Interviewer: We start with a 91-residue minibinder against threonylcarbamoyl-AMP synthase from Cellvibrionales, possibly just one domain of the enzyme.

The target sequence is: MDWMRHPDVIQAAKILREGGVVAVPTESVWGLSCDANNETAVRRLLTIKCRPESKGLILITDQIERLQPILETLPARTRLLIESSTVKHPVTCLVSHNGKVPKVILGDNKKVAVRVIKHPPARALCDHFGGLLVSTSANPNGQPPAKSNTEVRKYFSGLIDFFSPGGAGCAHNVSQIIDVASGDVIRPR

The starting binder is: MTKAEHRERREELRNAYKVVNLAIEWVTQKLEGTIEEYEEAIRRYEGGDKEALKKIEEDKALIAKLKRDLVILYKDKAEIIQAQKEEAIAS

The two are predicted to dock like this:
Amino acid sequence: MDWMRHPDVIQAAKILREGGVVAVPTESVWGLSCDANNETAVRRLLTIKCRPESKGLILITDQIERLQPILETLPARTRLLIESSTVKHPVTCLVSHNGKVPKVILGDNKKVAVRVIKHPPARALCDHFGGLLVSTSANPNGQPPAKSNTEVRKYFSGLIDFFSPGGAGCAHNVSQIIDVASGDVIRPR
Amino acid sequence: MTKAEHRERREELRNAYKVVNLAIEWVTQKLEGTIEEYEEAIRRYEGGDKEALKKIEEDKALIAKLKRDLVILYKDKAEIIQAQKEEAIAS
């Protein structure tokens, strides 16, 4: 499948640019995403999830270079660690930021959570969108994250603006979480 | 430097050592996985799957990049070890 040419990936990117909330298949589960630079969209996402702003959100991108405007300069060891995420072993990295991450995304956290997404349908979506997306798992409070098209639609039909095409990948677990300054594992593989 | 500044420097170097080793581990695992995919793509191509040629070229390029990344990481690791020795002498 050539996801870059998929009409519904292109449409999902358009809806994201318009401030919509979109369900996106990721390496292990479905997520909900919106434009990281659109505070109204981010607050709507938090409302849909019943998620307190204090917990913060994850930023996803297709390439680490899109993170440069919000991060401090990274040593090669850190950049290469962030880029080492794979479809089978997704990694979310806690990274020092330069003060430009919106508070609604950062929450009460000192560091921003970022992931370079490798799952092809989601990577194509990020490429078409051309900026940073926020991300959080696609589940109502107290429910497991959606792993299938049927589950994500059951959870969110009528609540969000679009469902990006494809399916969640084959990773067994949600992403590992690592603090890349200290090397501390916050959530194991 | 004060005692506090030396403690902070030692902690920074310990963290850098931990991070560079983790990066080496993960880039090495990715390199090993890519080599396996490359070898499988070659077998497909030799078996008549001409579409595998694109995968072969992509994997070849990625293998070269990952090898260069490991050179960078091992050089970084050596510099961290040297800095730790210098800090131990200075503190």

How does it sit?

Designer: Every structure and outcome here is a computed estimate, not a measurement. The binder's two helices lie against a target helix bearing Arg77, Leu80 and Leu81. On the binder's first helix, Leu22 and Ala23 cover target Leu81, Trp26 reaches toward target Val91, and Lys18 forms a salt bridge with target Asp184. On the second, Leu73 rests against target Arg77 and Leu80, while Asp76 pairs with that arginine's charge.

Interviewer: The first step changes the binder with W26S, E39Q, D76Q and Q82E. What happens?

Designer: The predicted effect is strongly negative, and the binder has no reliable placement. Serine cannot cover the surface Trp26 spans, including target Leu81, Val91 and Ile178, and glutamine gives up the salt bridge to target Arg77. Either loss could matter. Binder positions 39 and 82 have no steady contact to lose.

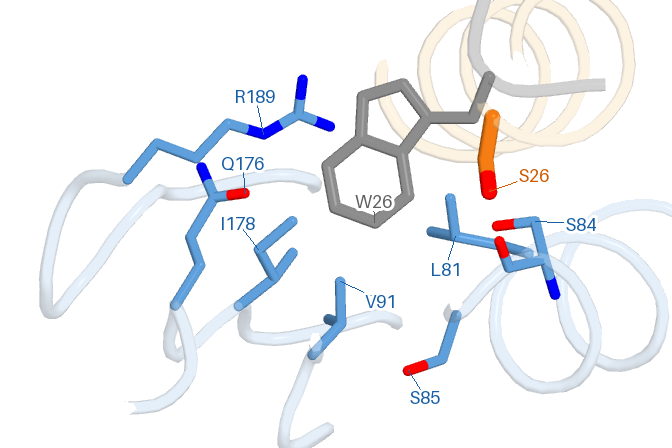
W26S near target Leu81, Val91 and Ile178, with the old side chain gray, the new one orange and target residues blue. Dashes in these pictures mark polar contacts in a single prediction; the text goes by what most predictions agree on, which may be fewer bonds.

Interviewer: What about A16P, V20Q, L22G and V27A?

Designer: That variant is far less likely to bind, by the model, and its position becomes uncertain. In the baseline, our best design so far, Ala16 and Val20 touch target Arg77, Leu22 meets target Leu81, and Val27 grazes the target helix. Proline and glycine both tend to destabilize helices, so the fold may suffer along with the contacts.

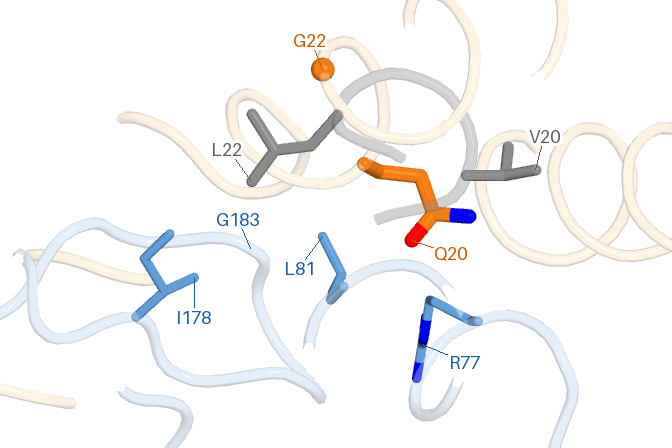
L22G and V20Q with target Arg77, Leu81, Ile178 and Gly183.

Interviewer: And I80Q alone?

Designer: It is expected to be a stronger binder, and becomes the baseline. Binder Ile80 lies against target Arg77, whereas glutamine only brushes it. Elsewhere, binder Lys30 gains contact with target Ser84 and hydrogen bonds to the backbone of Glu83 and Ser85, while binder Trp26 leaves Ser84. The benefit may come from that resettling, since the local contact doesn't explain it.

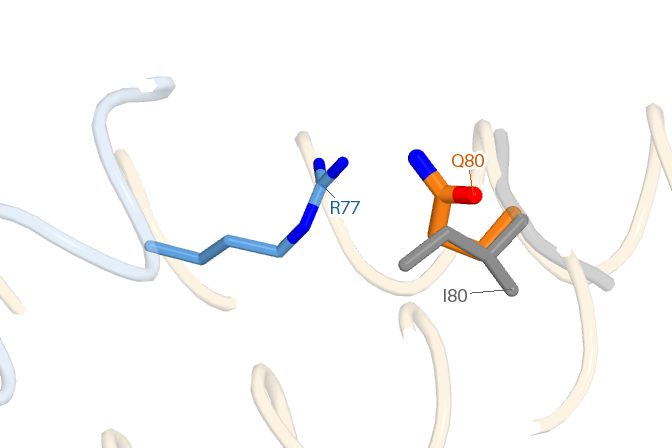
I80Q beside target Arg77.

Interviewer: How does L73V fare?

Designer: A much weaker binder is expected, with no dependable fit. Leucine in the second helix bridges target Arg77 and Leu80. Valine is also hydrophobic, but shorter and less suited to a helix, so reach and shape probably matter here.

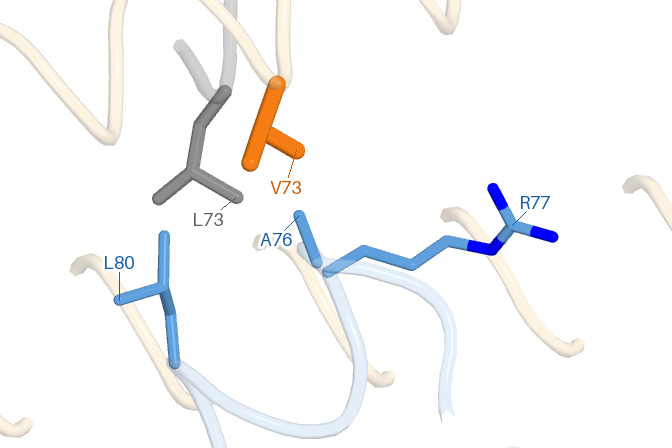
L73V with target Ala76, Arg77 and Leu80.

Interviewer: Suppose we combine V19R, V20Y, L22T and K30P.

Designer: The predicted effect is heavily negative, leaving the docking unresolved. Both valines touch target Arg77, so the changes bring a like charge and a bulky ring beside it. Threonine offers target Leu81 less hydrophobic surface, and proline removes Lys30's hydrogen bonds while straining the helix. Their shares can't be separated.

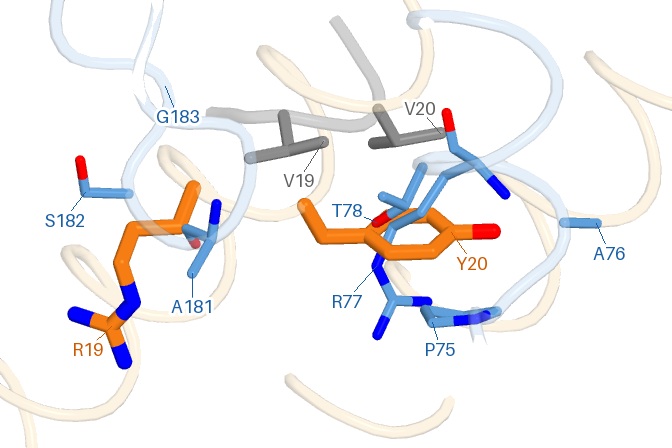
V19R and V20Y with target Arg77, Thr78 and Ser182.

Interviewer: What do N15L, V19L, L73Y and Q80R do?

Designer: By the model, they make binding much less likely, and no convincing complex forms. Binder Asn15 and Val19 normally touch target Ser182, while Val19, Leu73 and Gln80 border target Arg77. Larger side chains may crowd that arginine, and another positive charge may repel it.

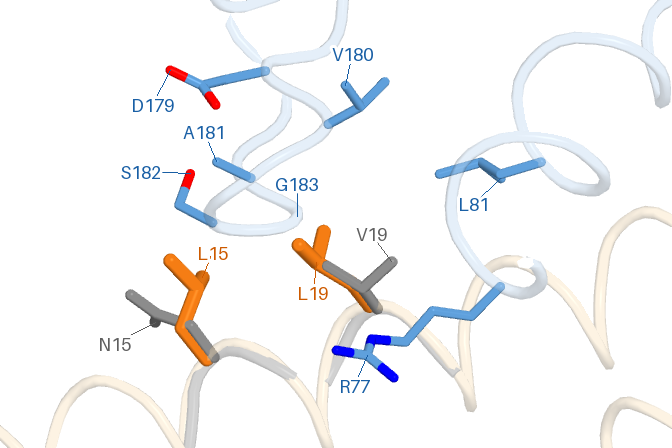
V19L and N15L with target Arg77, Leu81 and Ser182.

Interviewer: Next comes D69L with L73N.

Designer: This is expected to be a far weaker binder, without a settled position. Binder Asp69 touches target Leu80, so leucine looks like a reasonable partner. But asparagine puts a short polar group where Leu73 covers Leu80 and Arg77, which could outweigh any benefit.

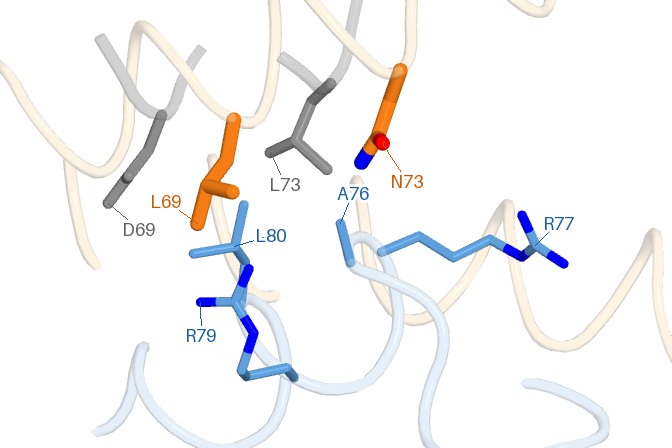
L73N and D69L with target Ala76, Arg77 and Leu80.

Interviewer: And V19Y by itself?

Designer: The predicted effect is sharply negative, and the placement is no longer trustworthy. Binder Val19 sits between target Arg77 and Ser182, a space probably too tight for an aromatic ring. Crowding would also fit the earlier arginine and leucine variants, though those carry other changes.

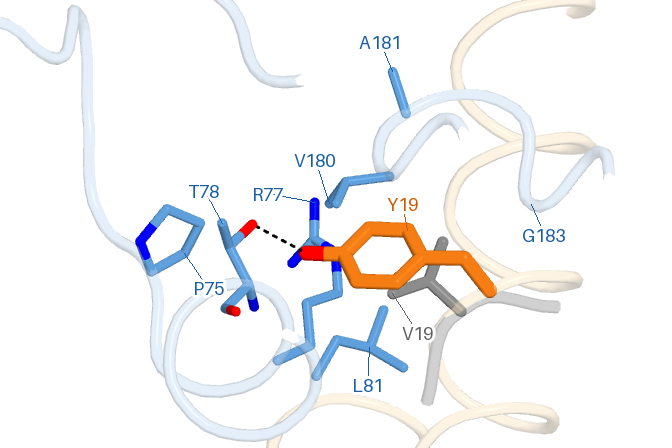
V19Y with target Arg77, Leu81 and Val180.

Interviewer: What does Q80K give?

Designer: It is less likely to bind, by the model, so glutamine stays. Lysine replaces a light, neutral contact with a positive charge close to target Arg77, suggesting repulsion. Binder Asp76 loses its close fit against that arginine and binder Lys30 loses its bond to target Ser85, although binder Trp26 regains target Ser84.

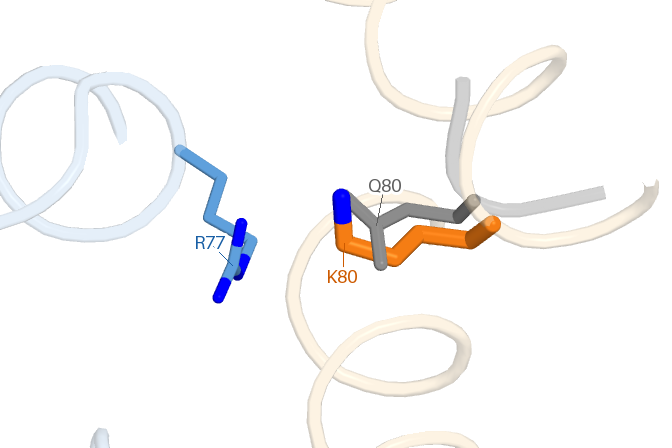
Q80K beside target Arg77.

Interviewer: How about D69I and L73Q?

Designer: We expect a much weaker binder, which the model cannot place with confidence. Isoleucine offers target Leu80 a hydrophobic neighbor in place of aspartate, but glutamine makes binder position 73 polar. Losing leucine's fit against target Arg77 and Leu80 is again a plausible cause.

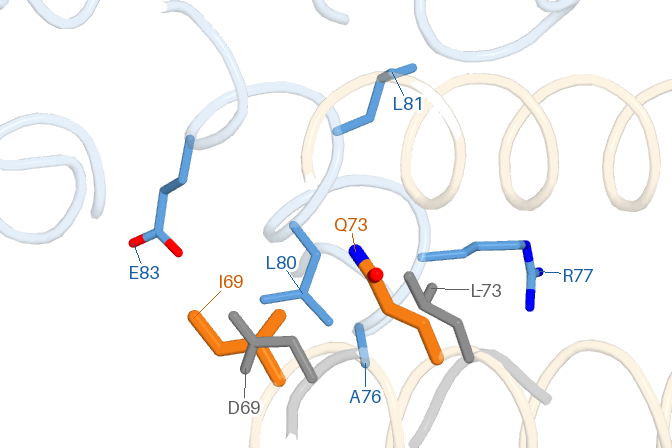
L73Q and D69I with target Arg77, Leu80 and Glu83.

Interviewer: What happens with A23M?

Designer: Binding becomes far less likely, by the model, with no clear docking. Binder Ala23 directly faces target Leu81. Its methyl group presumably lets the helices approach closely, while methionine would hold them apart.

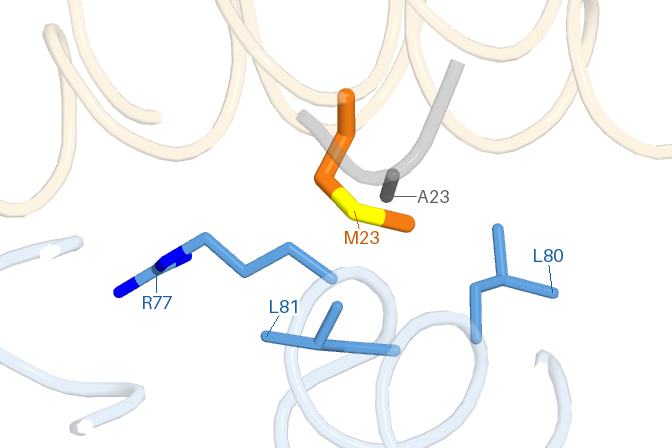
A23M with target Arg77, Leu80 and Leu81.

Interviewer: Now take A16L, K18R, V20E and V27Q.

Designer: Their predicted effect is very negative, and the arrangement is uncertain. Arginine keeps the charge Lys18 offers target Asp184, but alters its geometry. Leucine adds bulk beside target Arg77, and glutamate trades a hydrophobic contact there for a charge. Glutamine replaces a valine that skims target Leu80 and Ser84. No single cause stands out.

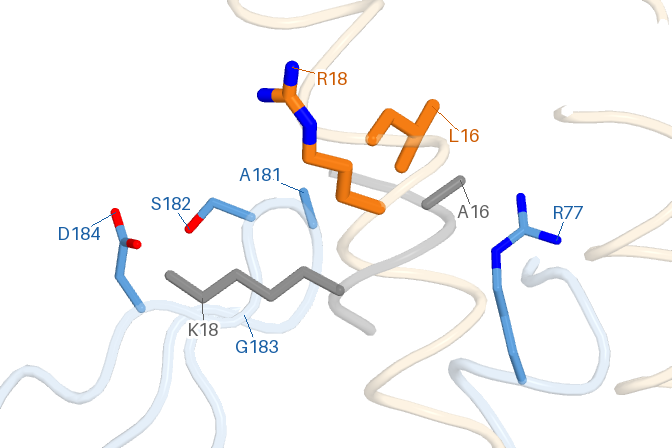
K18R and A16L with target Arg77, Gly183 and Asp184.

Interviewer: And K30A, I72V, L73M and D76P?

Designer: A far weaker binder is expected, again with no reliable fit. Alanine removes Lys30's hydrogen bonds to the target backbone, valine trims a marginal contact with target Leu80, and methionine reshapes the bridge Leu73 makes. Proline removes the salt bridge to target Arg77 and may kink the second helix.

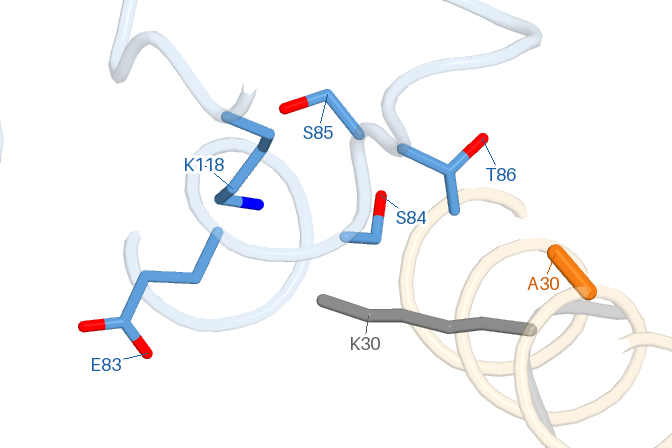
K30A with target Glu83, Ser84, Ser85 and Lys118.

Interviewer: What comes of W26Q with Q29L?

Designer: The predicted effect is positive, and this becomes the baseline. Binder Trp26 touches target Leu81, Val91 and Gln176. Glutamine keeps Val91, meets Ser84, and hydrogen bonds to Arg189 and the backbone of Ser84 and His89. Binder position 29 gives up its own bond to target Arg189 and, as leucine, rests against His89.

Nearby, binder Lys18, Val19 and Leu22 gain contacts with the target loop from Val180 to Gly183, while binder Lys30 loses its bond to target Ser85. Glutamine may reach polar partners that serine is too short for, but neither change appears alone.

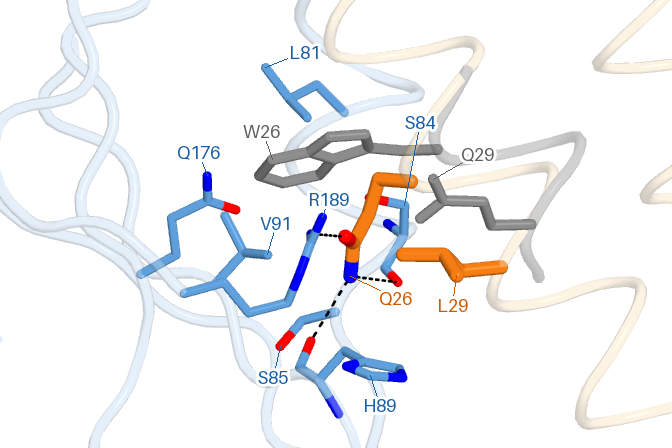
W26Q and Q29L with target Ser84, His89, Val91 and Arg189.

Interviewer: And N15Q, K30W, E57R and Q80I?

Designer: The result is more likely to bind, by the model, and is carried forward. Tryptophan gives up Lys30's bond to target Glu83, keeps Ser84 and Thr86, and lies against target Lys118, where lysine faced a like charge. That relief may help, though the credit can't be assigned. Binder Gln15 keeps target Ser182, Arg57 has no steady contact, and the restored Ile80 only grazes target Arg77. Binder Lys18 and Val19 lose their newly gained loop contacts, and binder Ile72 leaves target Leu80.

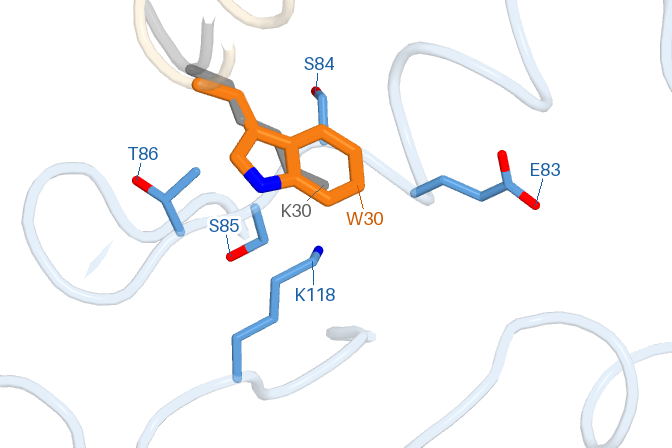
K30W with target Ser84, Thr86 and Lys118.

Interviewer: Which design is best overall?

Designer: That last one, which is expected to be a much stronger binder than the start and has a confidently modelled interface. It carries N15Q, W26Q, Q29L, K30W and E57R, with position 80 back to isoleucine.

Its sequence is: MTKAEHRERREELRQAYKVVNLAIEQVTLWLEGTIEEYEEAIRRYEGGDKEALKKIREDKALIAKLKRDLVILYKDKAEIIQAQKEEAIAS

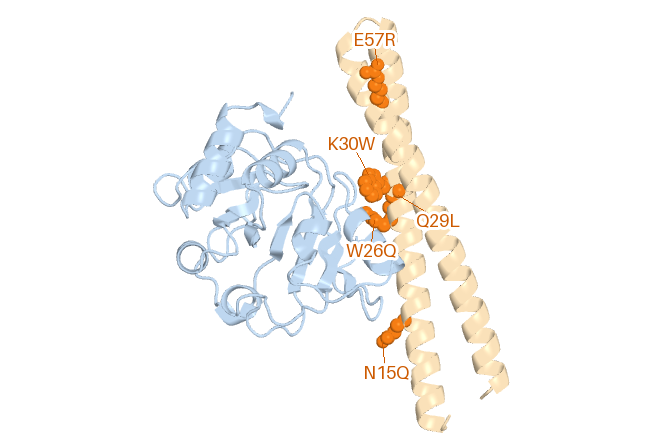
The final complex, with the target pale blue, the binder pale orange and side chains that differ from the start as orange spheres.

Interviewer: So what does this target want from a binder?

Designer: The predictions favor a snug hydrophobic center against target Arg77, Leu80 and Leu81: compact Val19, small Ala23 and full-length Leu73, supported by Val20 and Leu22. Around it, the best design has salt bridges from binder Lys18, Glu25, Lys65 and Asp76 to target Asp184, Arg189, Glu83 and Arg77, respectively.

Where the target exposes backbone near Ser84 and His89, the predictions favor hydrogen-bonding Gln26 paired with hydrophobic Leu29. Aromatic Trp30 appears to suit target Lys118, though it arrives with other changes. They disfavor bulk at binder positions 19 and 23, shortening Leu73, and positive charge beside target Arg77. Proline or glycine in the contacting helices also looks risky, although the evidence comes only from combined changes.